# Side-chain changes in a minibinder against a receiver domain

The starting design is a helical minibinder of 94 residues that lays its second and third helices against the target, a response regulator receiver domain-containing protein from Hyphomicrobiales.

Target sequence: MRILVVEDDPLIREFVVDALREEGHQVIHAADGEEALAWCKRKVAEVLVTDVKLPGKIDGWQIAEQCREHDPRLPVIYATGFSPVTPRPVAGSLVLQKPYHPDQVVAAIREMTGRKR

Starting design: GAAENDRLRLRRKRRGARYGREVLAAMRRGGLSEELKRAFEAFVAKYLRDLDDNRDNPGFQEFAEAMFLPYAQEAVRRAARDHPELANAVDFNQ

Structure prediction before any mutation:
């Protein structure tokens, strides 16, 4: 599947992207909300995986909401951690608590898309 | 109190800095890319800075360490893929 991964930490991003590519997914990655929204506007992603807290003014809640404006059924997986912002997940999304292993992202995508190996 | 919290923070910093150096050495011996090693150095530096920037928030410091440790351990696992002797060479608690 084509997966948009939004993660600003280059180490975490590398580990997640590698795990998804090993499973045969095509991965687009973004380091902040502005880059993520540019990809969402193109409607190329089939799954959104986003960190909640990101540098800049746009957080993961906003990214998912705006991406769903372009693709109302877009599967969304959030990665949440230590944040003062009140959670507002989009309908039918999945939330992973940090810290998580990259294999948990792989498993979450399988669950949400119904895909078998 | 405040003095006890400061001692705990400094202990986390010393342990994190030592473990970060040992993991980086393992990554070098394991032949991991320069890009991945630079990303790990930045990850350690951010962790140590977060401990200082949040000295008044022990809950955040505990969370920061909980985030730091599993990814540092994953870097060791990656290094040990073709060098299995590295899997047990690094110990966070020592």
């Amino acid at each position: 599947m084509r997966i948009l991964v939004v993660e600003d930490d280059p180490l975490i991003r590398e580990f997640v992207v590698d795990a998804l590519r090993e499973e045969g997914h095509q991965v687009i990655h973004a380091a902040d909300g502005e880059e993520a929204l540019a990809w969402c506007k193109r409607k190329v992603a089939e799954v959104l995986v986003t960190d909640v807290k990101l540098p800049g003014k746009i957080d993961g809640w906003q990214i998912a909401e705006q991406c769903r404006e372009h693709d109302p059924r877009l599967p969304v997986i959030y990665a949440t951690g230590f944040s003062p912002v009140t959670p507002r997940p989009v309908a039918g999304s999945l939330v992973l608590q940090k810290p998580y292993h990259p294999d948990q992202v792989v498993a979450a995508i399988r669950e949400m898309t119904g895909r078998k190996r | 109190g405040a003095a006890e919290n400061d001692r705990l923070r400094l202990r986390r910093k010393r342990r994190g800095a030592r473990y970060g150096r040992e993991v980086l050495a393992a990554m070098r011996r394991g032949g991991l890319s320069e890009e991945l090693k630079r990303a790990f150095e930045a990850f350690v530096a951010k962790y140590l800075r977060d401990l200082d920037d949040n000295r008044d928030n022990p809950g955040f410091q505990e969370f920061a360490e909980a985030m730091f440790l599993p990814y540092a351990q994953e870097a060791v696992r990656r290094a040990a893929r073709d060098h299995p002797e590295l899997a047990n060479a690094v110990d966070f608690n020592q």

All structures and binding effects here are model predictions, so experiments might show something different.

From binder helix 2, Leu36 meets the target's Glu14, while Ala39, Phe40 and Phe43 gather around target Leu11 and its neighbours. From helix 3, Phe60 and Phe63 lean on target Phe82, Phe63 also reaches Gly81 and Lys98, and Met67 covers Lys98 and Pro99. Farther along, binder Tyr71, Glu74 and Arg78 surround target Phe15.

## Trial 1: Glu74Val

Binder Glu74, in helix 3, rests against target Phe15. Consider changing it to valine, which is predicted to worsen binding greatly. The variant cannot be placed on the target with confidence. Valine may be too short to replace glutamate here, and it offers no polar tip. The starting design remains the current lead.

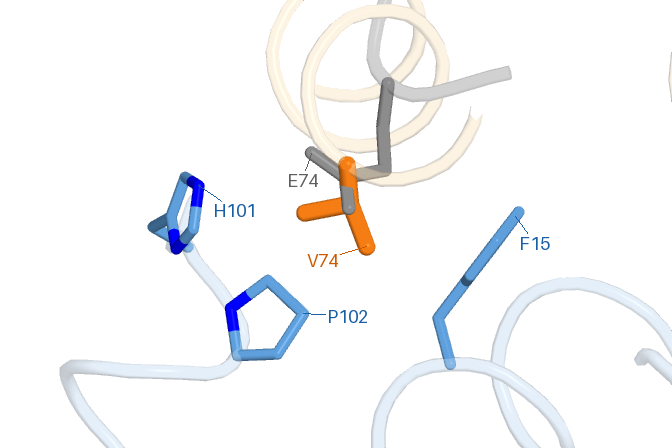
Glu74Val near target Phe15, His101 and Pro102, with the old side chain gray, the new one orange and target residues blue. The close-ups each come from a single predicted structure, whose polar contacts are dashed; the description keeps to bonds found in a majority of the models.

## Trial 2: Leu36Ser

Leu36Ser replaces the helix 2 leucine that lies against target Glu14. Compared with the current lead, it produces far looser predicted binding. No reliable binding arrangement emerges, perhaps because a small, polar serine cannot cover the surface that leucine buries.

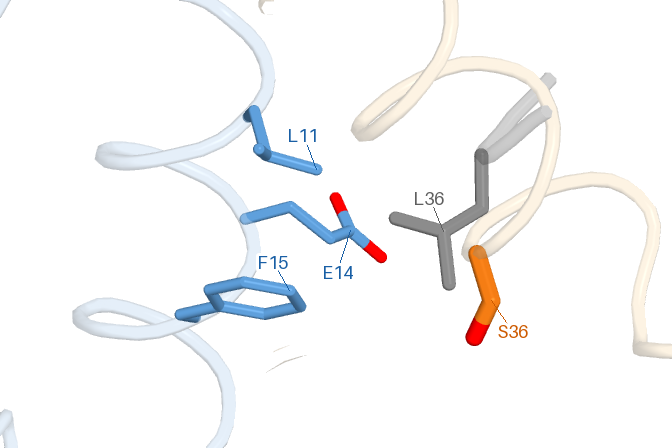
Leu36Ser laid onto the earlier design's pose, with target Leu11, Glu14 and Phe15.

## Trial 3: Asp82Ser

Binder Asp82, in helix 3, has no lasting contact with the target. Once Asp82Ser is introduced, the design becomes a tighter binder in the prediction. Serine makes no lasting contact either, and binder Phe63 loses touch with target Lys98, so the contacts do not explain the gain. Ser82 is carried forward in the current lead.

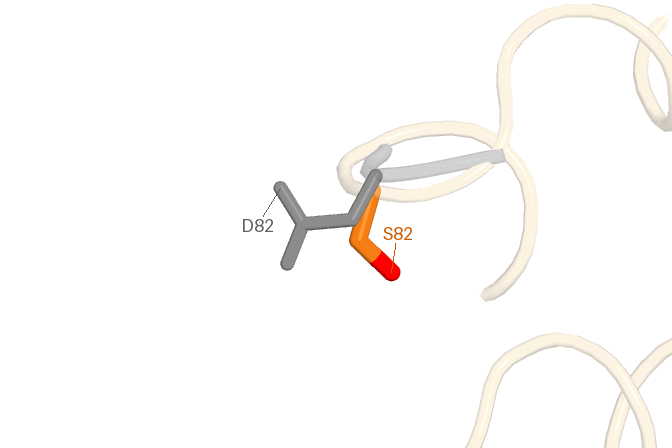
Asp82Ser, with no target residue near enough to draw.

## Trial 4: Asn5Arg

Binder Asn5 sits in helix 1 and does not consistently touch the target. Consider Asn5Arg, which is expected to weaken binding sharply. The model finds no dependable position for this variant, and the contacts offer no explanation. The change is dropped.

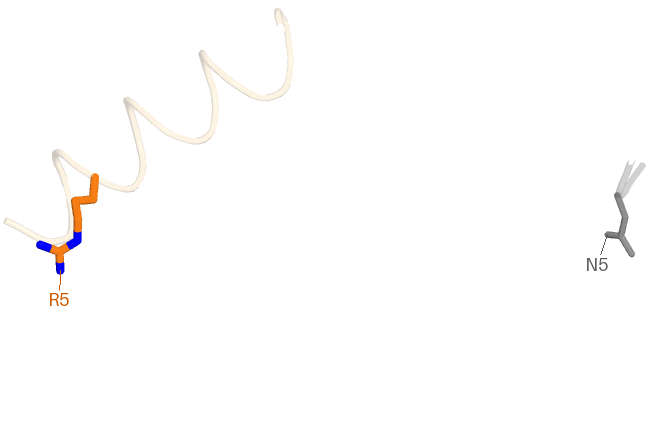
Asn5Arg laid onto the earlier design's pose, with no target residue close enough to show.

## Trial 5: Arg78Gln

Arg78Gln alters a helix 3 arginine that touches target Phe15 and forms a salt bridge with target Asp18. Set against the current lead, it gives much looser computed binding. How the variant would dock is uncertain. Glutamine is shorter and neutral, so losing the charge pair with Asp18 is a likely cause.

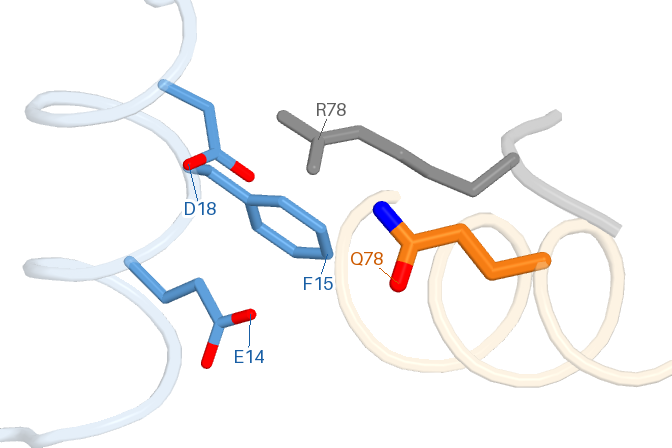
Arg78Gln beside target Glu14, Phe15 and Asp18.

## Trial 6: Ala66Asn

Binder Ala66, in helix 3, only grazes target Pro99. With Ala66Asn in place, the design is predicted to become a far weaker binder. It has no trustworthy bound structure, and so faint a contact hardly accounts for the loss. Asparagine suits helices much less than alanine does, and may unsettle the helix that carries much of the interface.

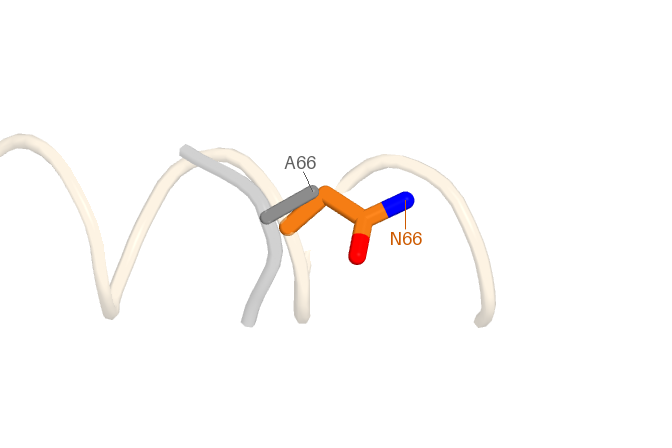
Ala66Asn, with no target residue within drawing range.

## Trial 7: Ala66Met/Glu74Ile

In the current lead, Ala66 brushes target Pro99, while Glu74 touches target Phe15 and hydrogen-bonds to target His101. Consider Ala66Met/Glu74Ile, which greatly worsens modelled binding. The variant's placement is unresolved, and the two effects cannot be separated. Still, isoleucine resembles the valine tried earlier at position 74, and neither can make that hydrogen bond.

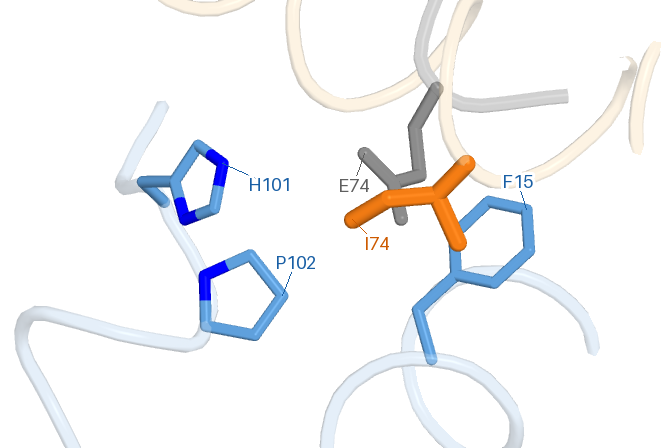
Glu74Ile with target Phe15, His101 and Pro102.

## Trial 8: Lys46Arg/Gly59Ala

Neither binder Lys46, in helix 2, nor Gly59, in helix 3, holds a regular contact with the target. Lys46Arg/Gly59Ala, when compared with the current lead, produces tighter predicted binding.

Arg46 forms salt bridges with target Asp8 and Asp9, and Ala59 meets target Phe82. Elsewhere, binder Asn57 reaches Phe82 and Phe63 regains target Lys98, although binder Arg81 loses a salt bridge with target Glu22. Arginine's broad charged group plausibly suits the adjacent carboxylates, while alanine adds a methyl group and may steady the helix. Neither change can be credited alone, and both join the current lead.

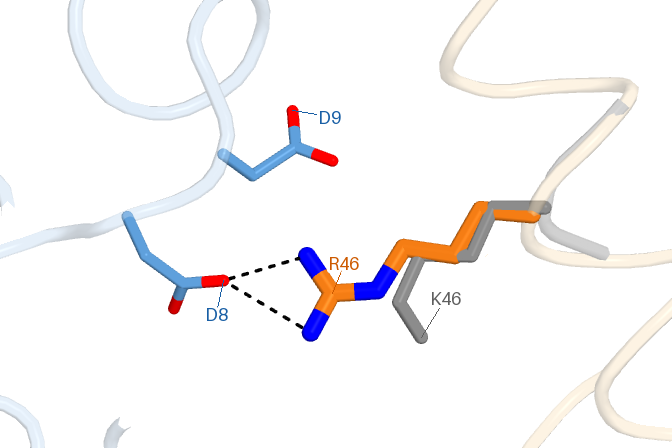
Lys46Arg with target Asp8 and Asp9.

## Trial 9: Tyr71Glu/Glu74Ala

Binder Tyr71 lies against target Ile12 and Phe15 and hydrogen-bonds to the backbone of target Tyr100. Its helix 3 neighbour Glu74 also touches Phe15. Once Tyr71Glu/Glu74Ala is introduced, the design is expected to bind far more weakly. No convincing complex results. Putting a charge where a ring met hydrophobic side chains is probably costly, though shortening residue 74 may contribute.

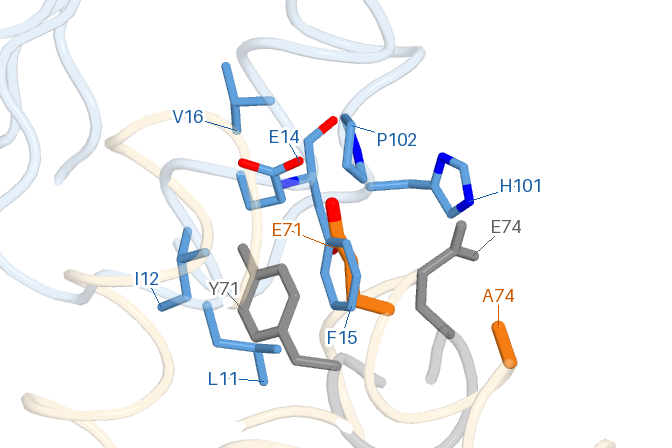
Tyr71Glu/Glu74Ala laid onto the earlier design's pose, with target residues including Ile12, Phe15 and His101.

## Trial 10: Asn57Gln/Phe60Tyr

Binder Asn57, in a loop, and Phe60, in helix 3, both contact target Phe82. Consider Asn57Gln/Phe60Tyr, which is predicted to make binding much worse. Tyr60 still meets Phe82, but Gln57 has no stable contact, and binder Pro70 parts from target Pro99. The fit around Phe82 may be too close for an extra methylene or hydroxyl, though this trial cannot say which.

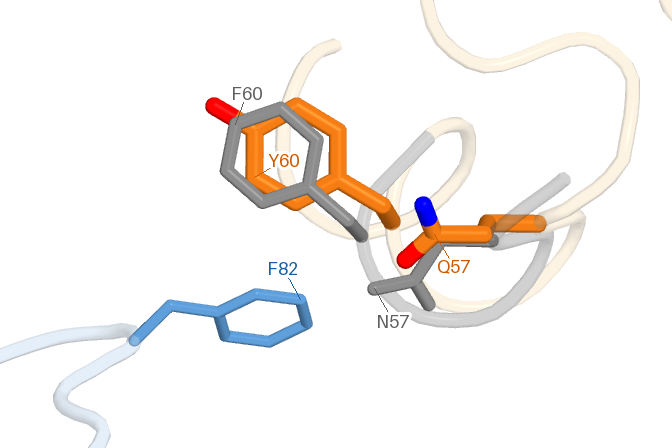
Asn57Gln/Phe60Tyr around target Phe82.

## Trial 11: Phe63Trp/Met67Ser

In binder helix 3, Phe63 touches target Gly81, Phe82 and Lys98, and Met67 covers Lys98 and Pro99. Relative to the current lead, Phe63Trp/Met67Ser produces far looser modelled binding. The variant cannot be docked reliably. Tryptophan may crowd its site, serine may leave a gap, or both.

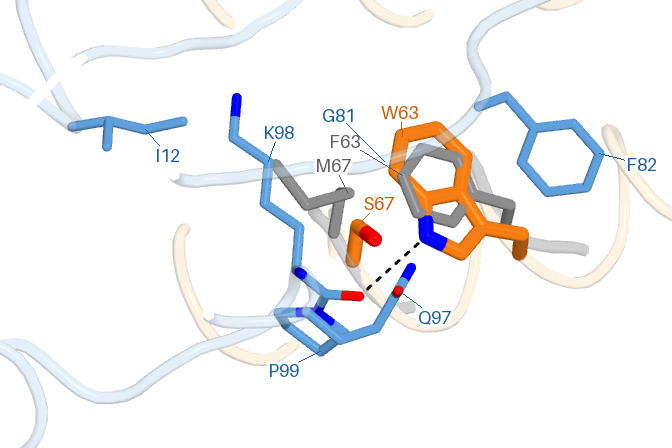
Phe63Trp/Met67Ser among target residues including Gly81, Phe82, Lys98 and Pro99.

## Trial 12: Phe60Tyr/Glu74Ala

Binder Phe60 and Glu74 rest against target Phe82 and Phe15, respectively. Once Phe60Tyr/Glu74Ala is made, the design becomes a much weaker binder in the model.

Both new residues keep those partners. Binder Phe63, Tyr71 and Ala75 gain contacts with target Pro99, Pro102 and Phe15, respectively. Meanwhile, binder Ala39 leaves target Pro10, Asn57 leaves target Phe82, and Arg46 loses its salt bridge with target Asp8. This suggests a shift into a poorer fit. Either change could be responsible, since neither is tested alone.

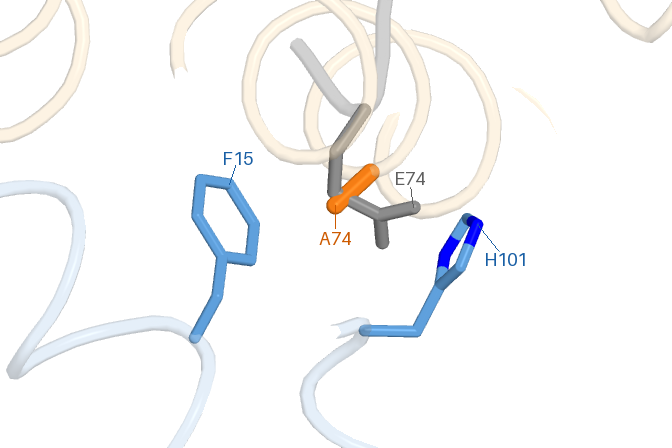
Glu74Ala with target Phe15 and His101.

## Trial 13: Arg46Tyr

Binder Arg46 pairs with target Asp8 and Asp9. Consider Arg46Tyr, which is computed to weaken binding severely. The bound arrangement becomes uncertain. Neutral tyrosine cannot form salt bridges, which supports the inference that this acidic loop favors a positive partner.

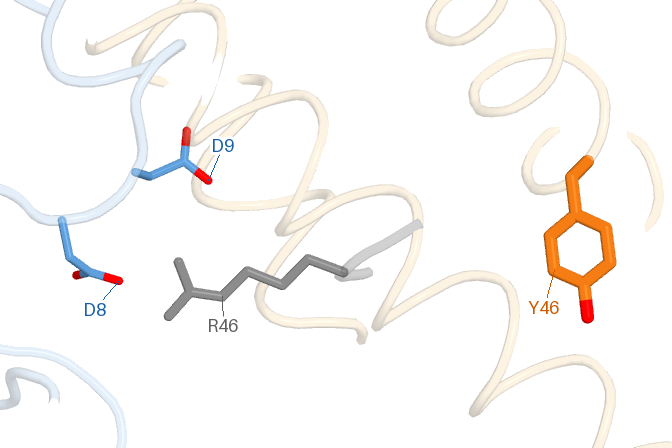
Arg46Tyr laid onto the earlier design's pose, with target Asp8 and Asp9.

## Trial 14: Pro70Phe

Pro70Phe replaces a proline within binder helix 3 that touches target Pro99. Compared with the current lead, it produces far tighter predicted binding.

Phe70 spreads across target Pro99, Tyr100 and His101. Binder Tyr71 now also reaches Pro99, Glu74 regains its hydrogen bond to His101, and Arg81 recovers its salt bridge with target Glu22. The ring probably helps by covering more of the target loop. Removing proline, which lacks a backbone amide hydrogen, may also make the helix more regular. Phe70 joins the current lead.

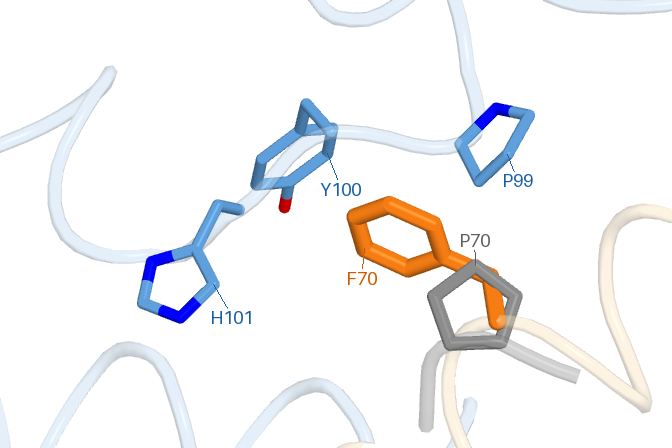
Pro70Phe with target Pro99, Tyr100 and His101.

## Trial 15: Ala59Leu

Binder Ala59 sits against target Phe82. Once Ala59Leu is introduced, the design is predicted to bind about as tightly as before. Leucine touches the same ring and finds no new partner, so its extra bulk appears to add little. The current lead keeps alanine.

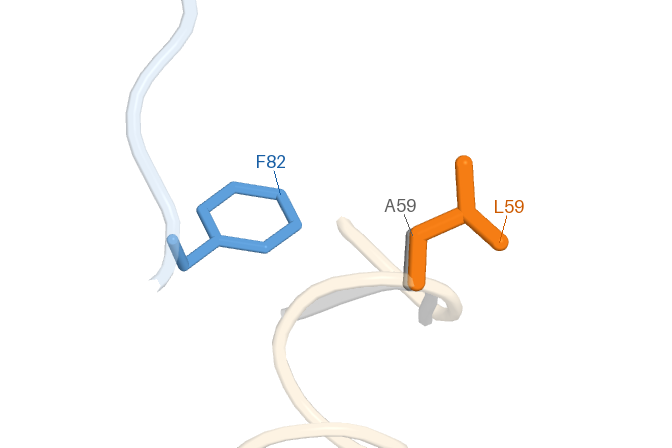
Ala59Leu beside target Phe82.

## Trial 16: Ala66Arg

Binder Ala66 makes only glancing contact with target Pro99. Consider Ala66Arg, which leaves predicted binding essentially unchanged. Arginine likewise only skims Pro99. It is comfortable in helices, which fits the idea that helix preference matters more here than size, although asparagine was tried on an earlier lead. Alanine stays.

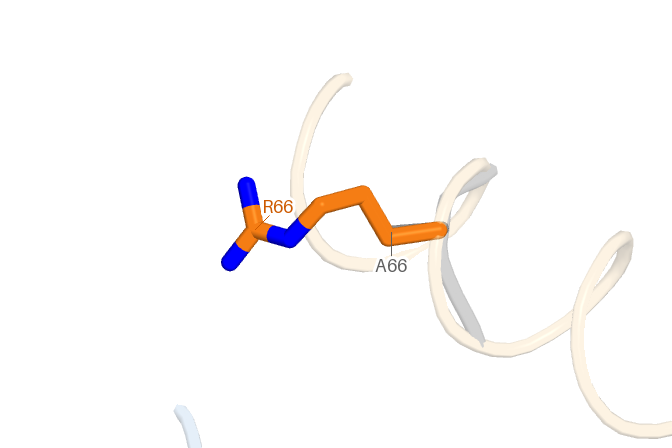
Ala66Arg, with no target residue near enough to appear.

## The final design

The best design overall comes from trial 14 and carries Lys46Arg/Gly59Ala/Pro70Phe/Asp82Ser. It is predicted to bind far better than the starting design, and its interface is modelled with confidence.

Final design: GAAENDRLRLRRKRRGARYGREVLAAMRRGGLSEELKRAFEAFVARYLRDLDDNRDNPAFQEFAEAMFLFYAQEAVRRAARSHPELANAVDFNQ

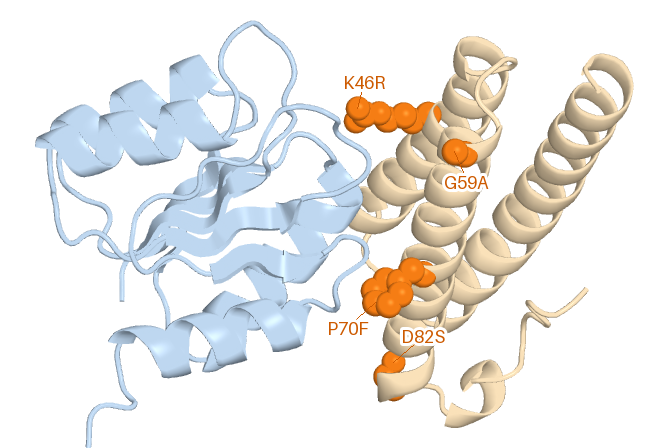
The whole final complex, with the target pale blue, the binder pale orange and the side chains that differ from the start as orange spheres.

## What this target wants from a binder

The predictions favor a hydrophobic face built from two helices. Binder Leu36, Ala39, Phe40 and Phe43 cover the target helix around Leu11. Ala59, Phe60 and Phe63 meet target Phe82, and leucine serves about equally well at binder position 59. Met67, Phe70 and Tyr71 cover the target loop from Lys98 to His101, with Tyr71 also reaching Ile12 and Phe15. An aromatic ring in place of proline at position 70 gives the clearest predicted gain from a single change.

Around that face, the predictions favor long, charged binder side chains: Arg46 for target Asp8, Arg78 for Asp18, and Glu74 beside Phe15 and His101. Binder Arg81 pairs with target Glu22, although its contribution is untested. Serine is preferred to aspartate at binder position 82, for reasons the contacts do not reveal.

The predictions argue against neutral replacements for Arg46, Glu74 or Arg78, a small polar residue at position 36, and asparagine at 66. They also disfavor the paired changes tried at 57/60, 63/67 and 71/74, however conservative some look. Even positions outside the interface call for care, as Asn5Arg shows.